# Editing an antibody Fv against a DUF3862 domain-containing protein

The target is a DUF3862 domain-containing protein from Gammaproteobacteria.

Target sequence (residues unprefixed): MKFKNVLFMLSAIMLLSACSKLTKDNYQQLEVGMSEGEVKAILGSADNCSQNIGTLTCVWGDEESKHIKVRFIADAAITFSNNGL

Starting Fv (heavy H: and light L:, each numbered sequentially): VH: QVQLVQSGAEVKKPGASVKVSCKASGYTSAPSRINWMRQAPGQGLEWMGWIRTYGGTTTYADKFQGRVTFTLDTSISTAYMELSRLRSDDTAVYYCARTEFSLSDSPSLKTIWGQGTLVTVSS VL: DVVMTQSPLSLPVTLGQPASISCRSSQSFLKSYRSTYIHWYLQKPGQSPQLLIYLLSNRSSGVPDRFSGSGSGTDFTLKISRVEAEDVGVYYCMQVVELPYTFGQGTKLEIK

In silico complex, binder last:
């Protein structure tokens, strides 16, 4: 019996459920001037955020595969990009 | 240089509505928010929300949700704030403020405020 | 809502002397980058507010270098190294960490 494979599949299902908001429809709802909280209401919590000299860049998903990326200045979204949607 | 010119003072009775205009003089194409704030006599500043100039979508502070409406008429570079069901504690100077965001590698913030519009609500 | 508490509320200062205004938030901002989401405004007598400091410590265009901002966590400070007559007015801190954005209650700076 493959108990470890069942545990792996449950973990993968949970990760896929967490990424269910990575859609073209959700990406198209993003607007310049949205706050971080407004973006979070559409996309959920970002998986990673990094700060560079007064800007904040956040990534939903995996930057090397399926993702949405938003750059913020002063709590305002100013640029967006995506891949694999 | 952008300047914001607001409509004149108004006196209203409780239960009425008021619509304050905020006209931008000068060309403005940068993405921005038009914020609305108010300041009751002798009091501090209170943020009411904004309208985004790209897309025209709004964000309202929960306190004003259902009573305030922000609109934008881009053909005349004018933003509006309408507050309904006025109460005496809505007496305040109402300000619009335009915040522009730099798209360059350095963050910068330009904020220009209108001159304010006194709204007095009294019976 | 995040409450911003300023002190002092009234600040008489002698010309040429330093001044310091404190602003404290009711909530610790959980991520360090959000401690930079503080603005400072000056409202001179009879005028609209004007932006002095944005993102904790950046001076707005035309603001003299005698103004500086700093802080972290829940405690934020605006300093004026040498007060001039033109600095009279009411100073407000503003948090832009989370909606609704909120202001401190104001600090009235006067020359004594």

Every structure and binding outcome here is computed rather than measured.

## H:P107→G

Problem: If we introduce H:P107→G in CDR-H3, should we expect the binder to improve?

Solution: No, expect a steep decline. Proline rests against target T55 and I73, whereas the mutant cannot be placed reliably. Glycine probably costs both nonpolar contact and loop rigidity. The template, our best design so far, changes only when a mutant beats it.

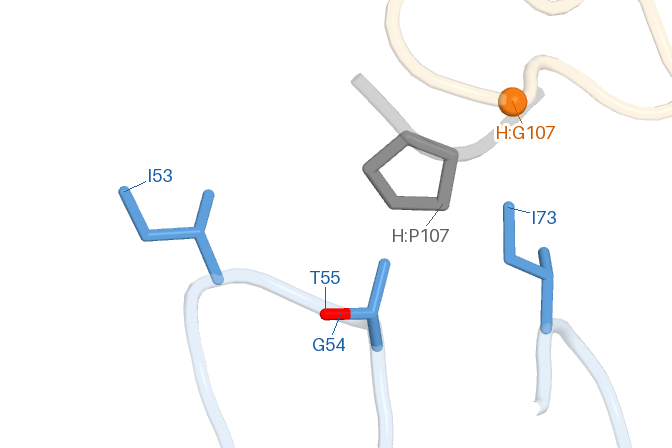
H:P107→G overlaid on the template's pose near T55 and I73, with the old side chain gray, the new orange and target residues blue. The close-ups each come from a single predicted structure, whose polar contacts are dashed; the text counts only contacts that most of the models share.

## L:L99→T

Problem: Does L:L99→T in CDR-L3 disrupt association with the target?

Solution: Yes, predicted association weakens. Leucine lies against E38, while the shorter threonine makes no lasting contact. H:T59 also loses its packing against E38, and new light-chain contacts with C49, Q51 and G54 apparently fail to compensate.

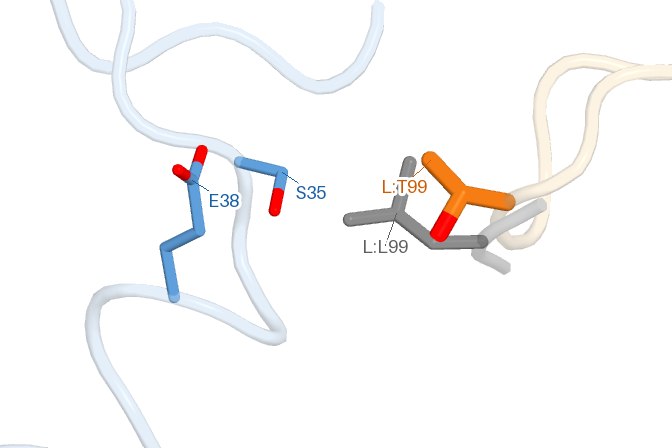
L:L99→T with target S35 and E38.

## H:R33→L

Problem: Could H:R33→L in CDR-H1 boost affinity?

Solution: No, predicted binding falls sharply. Arginine hydrogen-bonds to the backbone of G33 and D75 and touches A76. Leucine's side chain cannot donate hydrogen bonds, which may be why no dependable binding mode emerges.

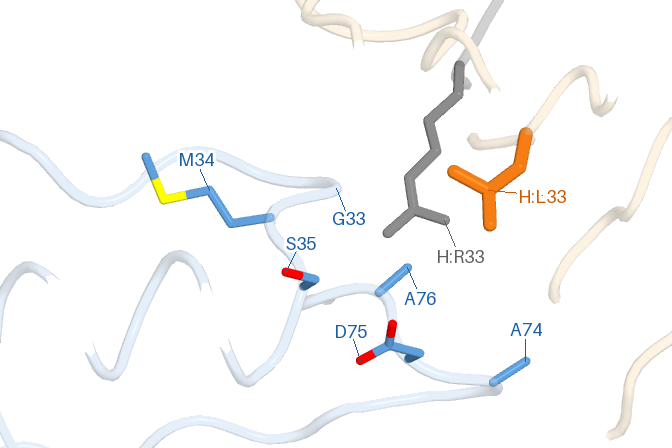
H:R33→L with target G33, D75 and A76.

## H:R52→Y

Problem: Does the CDR-H2 mutant H:R52→Y bind less or more tightly than the template?

Solution: Far less tightly, by prediction. Arginine forms salt bridges with E31 and E38 and lies along G33 and M34. With tyrosine the complex is uncertain, plausibly because a neutral ring cannot balance these acids.

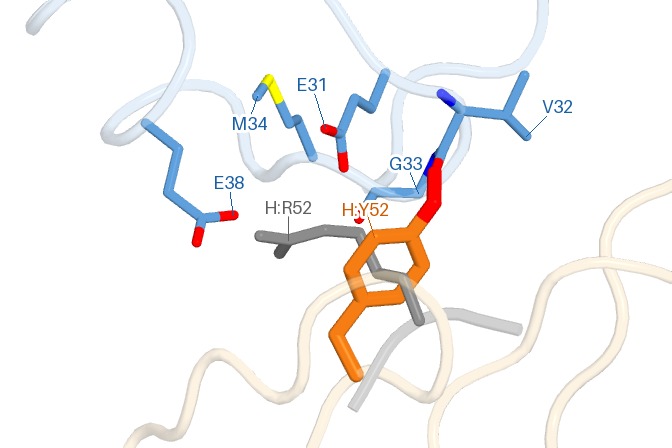
H:R52→Y with target E31, G33, M34 and E38.

## H:G55→R

Problem: If we introduce H:G55→R in CDR-H2, should we expect improvement?

Solution: Yes, improvement is expected. Glycine only grazes E31. Arginine packs against it, hydrogen-bonds to it through the binder's backbone, and bonds to the backbone of Q28. A long, positive side chain probably suits this acidic neighbourhood. This mutant becomes the template.

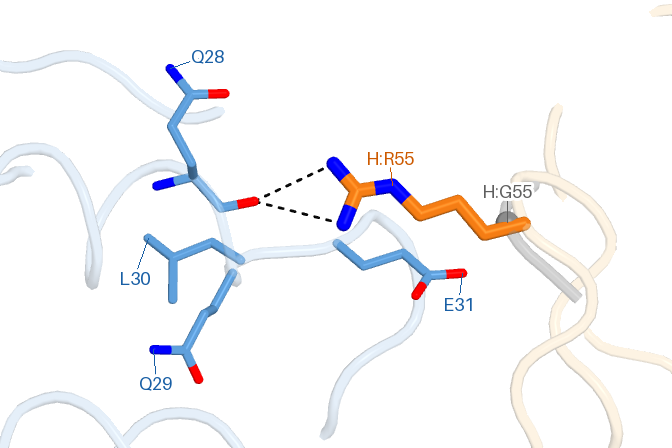
H:G55→R with target Q28 and E31.

## H:F101→M

Problem: Does H:F101→M in CDR-H3 disrupt association?

Solution: Yes, modelled association suffers badly. Phenylalanine covers I73, A76 and I78; methionine loses I73, although H:L109 gains contact with A74. This hydrophobic patch seems to prefer a broad, rigid ring to a flexible chain.

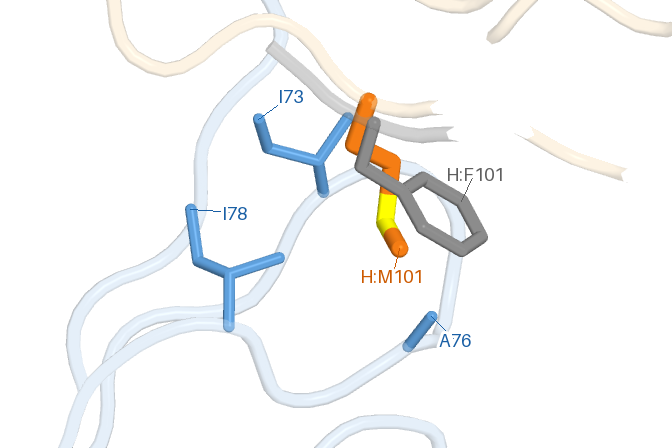
H:F101→M with target I73, A76 and I78.

## H:R55→N

Problem: Could H:R55→N strengthen binding?

Solution: No, a large loss is predicted. Arginine engages Q28 and E31, while the asparagine mutant finds no convincing placement. Lost reach and charge cannot be the whole story, since glycine supports a defined complex here. Asparagine may also fit the loop poorly.

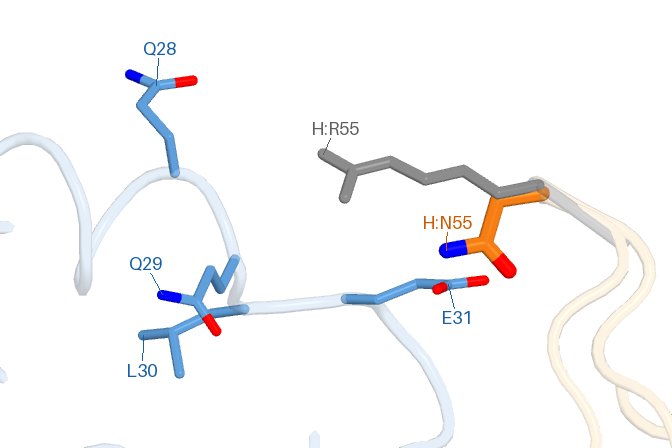
H:R55→N overlaid on the template's pose near target Q28 and E31.

## H:R33→L alongside H:R55

Problem: With H:R55 now present, does H:R33→L bind less or more tightly than the template?

Solution: Much less tightly, the prediction again says. Without arginine's bonds to the G33 and D75 backbone, the pose is once more unresolved. The added arginine in CDR-H2 appears to be no substitute.

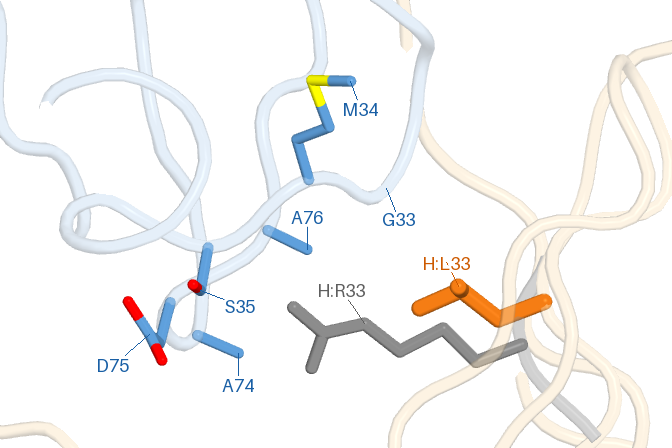
H:R33→L with target G33, D75 and A76.

## L:V96→I

Problem: Should we expect L:V96→I in CDR-L3 to improve the binder?

Solution: Yes, expect a gain. Valine scarcely reaches A74 and D75, whereas isoleucine settles against A74, though L:Y101 loses its packing against D75. The extra carbon probably fills a small gap. The edit joins the template.

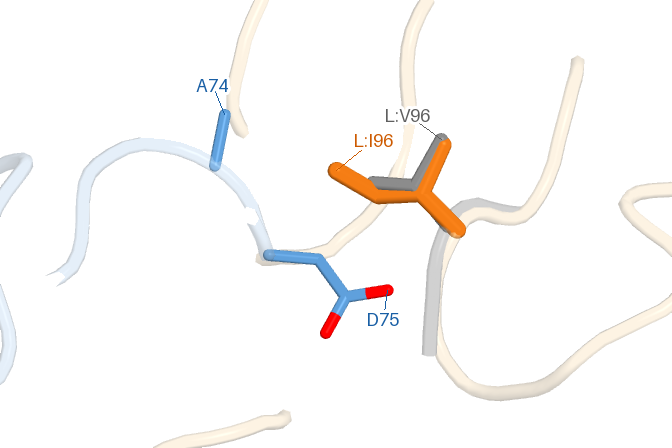
L:V96→I with target A74 and D75.

## L:Y33→Q

Problem: Does L:Y33→Q in CDR-L1 disrupt association?

Solution: No, predicted association is essentially unaffected. Glutamine gives up tyrosine's packing against Q51 and L56 but keeps the hydrogen bond from its own backbone to Q51. The ring looks dispensable, though the template retains it.

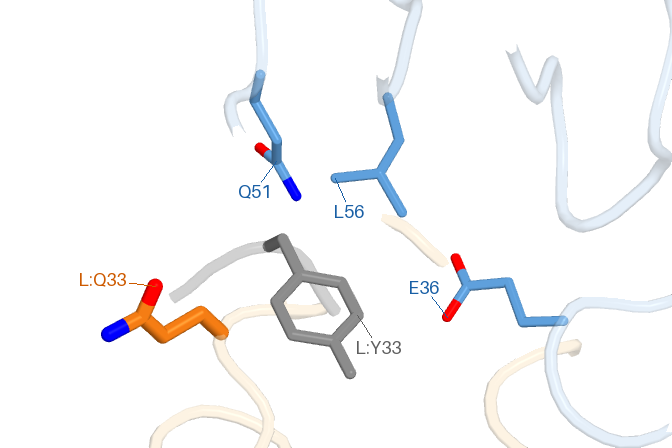
L:Y33→Q with target E36, Q51 and L56.

## H:L103→V

Problem: Could H:L103→V in CDR-H3 boost affinity?

Solution: No, computed binding stays about level. Leucine leans on I73 and I78; valine merely brushes R71, I78 and T79. Either this packing matters little, or a new contact between H:L109 and A74 offsets its loss.

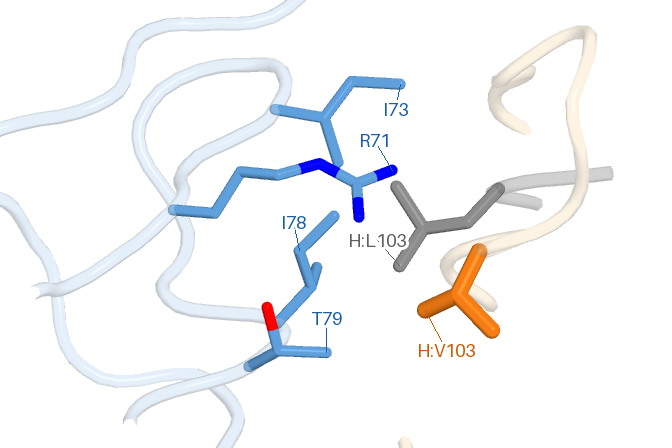
H:L103→V with target R71, I73, I78 and T79.

## H:R52→S

Problem: Does the H:R52→S mutant hold the target less or more tightly?

Solution: Far less tightly, as modelled. Serine keeps no stable contact, so the salt bridges to E31 and E38 vanish, and H:F101 and H:L103 slip off I73. Polarity without length or charge seems insufficient.

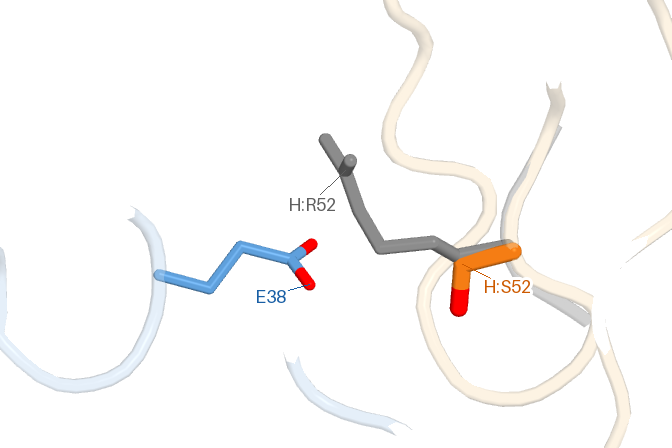
H:R52→S near target E38, with the template overlaid on the mutant's pose.

## H:G56→S

Problem: If we introduce H:G56→S in CDR-H2, should we expect improvement?

Solution: No, expect no meaningful change. Glycine hardly meets E31, and serine finds no consistent partner. The position appears peripheral, and glycine stays.

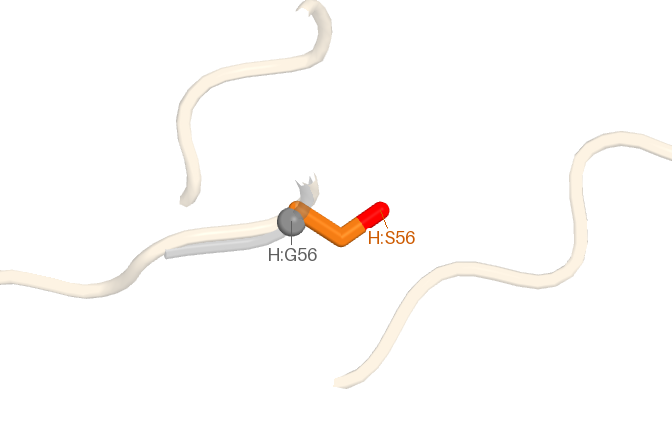
H:G56→S, with no target residue near enough to draw.

## H:R52→F

Problem: Does H:R52→F disrupt association?

Solution: Yes, severe disruption is predicted. Phenylalanine cannot replace the salt bridges to E31 and E38, and no trustworthy pose results. Together with tyrosine and serine, it suggests that this site needs a long, positive side chain.

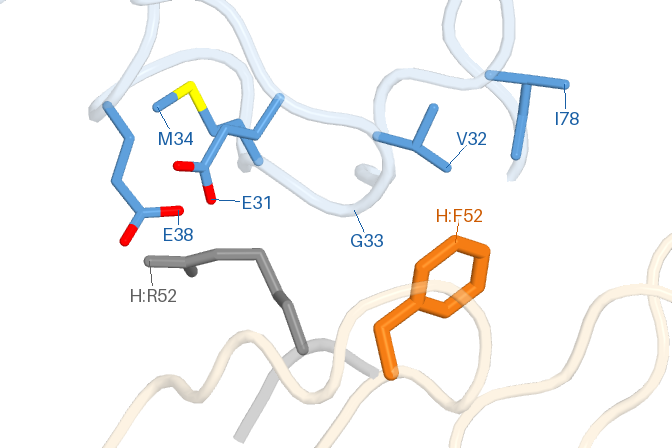
H:R52→F with target E31, G33, M34 and E38.

## L:Y33→D

Problem: Could L:Y33→D strengthen binding?

Solution: No, binding is expected to stay roughly level. Like glutamine, aspartate loses the ring's packing while its backbone still bonds to Q51. L:Y37 loses its hydrogen bond to E36, and L:R34 meets L56 and approaches the like-charged K40, with little apparent net effect.

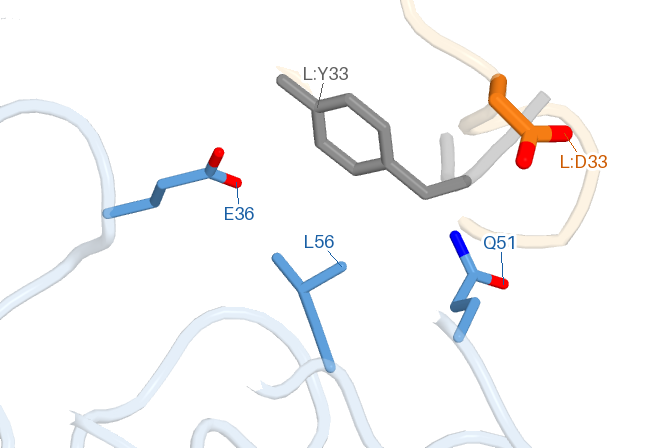
L:Y33→D with target E36, Q51 and L56.

## H:S102→Y

Problem: Does the CDR-H3 mutant H:S102→Y bind less or more tightly than the template?

Solution: More tightly, by prediction, so the edit is kept. Serine and tyrosine both only skim I73. Elsewhere H:P31 gains contact with I78, while H:Y54 leaves E31 and H:R55 loses its bond to Q28. These contacts do not clearly explain the gain.

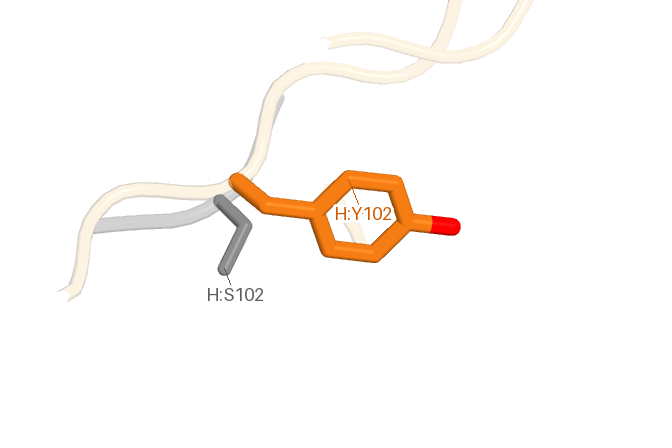
H:S102→Y, with no target residue near enough to draw.

## H:G55→R + L:V96→I + H:S102→Y

The best design carries these edits. It is predicted to bind far better than the start, with a confidently modelled interface.

Final sequence: VH: QVQLVQSGAEVKKPGASVKVSCKASGYTSAPSRINWMRQAPGQGLEWMGWIRTYRGTTTYADKFQGRVTFTLDTSISTAYMELSRLRSDDTAVYYCARTEFYLSDSPSLKTIWGQGTLVTVSS VL: DVVMTQSPLSLPVTLGQPASISCRSSQSFLKSYRSTYIHWYLQKPGQSPQLLIYLLSNRSSGVPDRFSGSGSGTDFTLKISRVEAEDVGVYYCMQIVELPYTFGQGTKLEIK

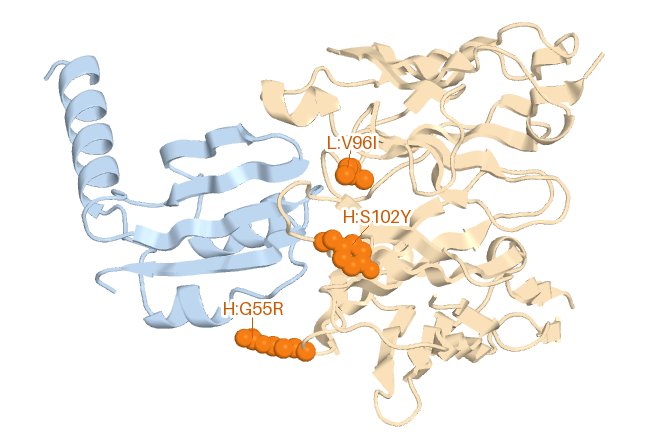
The final complex, with the target pale blue, the binder pale orange and the side chains of H:R55, H:Y102 and L:I96 as orange spheres.

## What does this target want from a binder?

The predictions favor arginine at H:52 to pair with target E31 and E38, at H:55 beside E31, and at H:33 to bond with the backbone of G33 and D75. On the nonpolar surface, they favor the ring of H:F101 over I73, A76 and I78, a rigid H:P107 against T55 and I73, and the reach of L:I96 toward A74. Leucine is preferred to threonine at L:99, and tyrosine to serine at H:102, the latter for unclear reasons. L:R34 and L:Y37 engage E36, and L:Y101 bonds to D75, but no mutant tests them.

The predictions argue against neutral replacements for those heavy-chain arginines, and against flexible ones for H:F101 or H:P107. L:33, H:56 and H:103 tolerate the substitutions tried, making them the likeliest places for variation at little expected cost.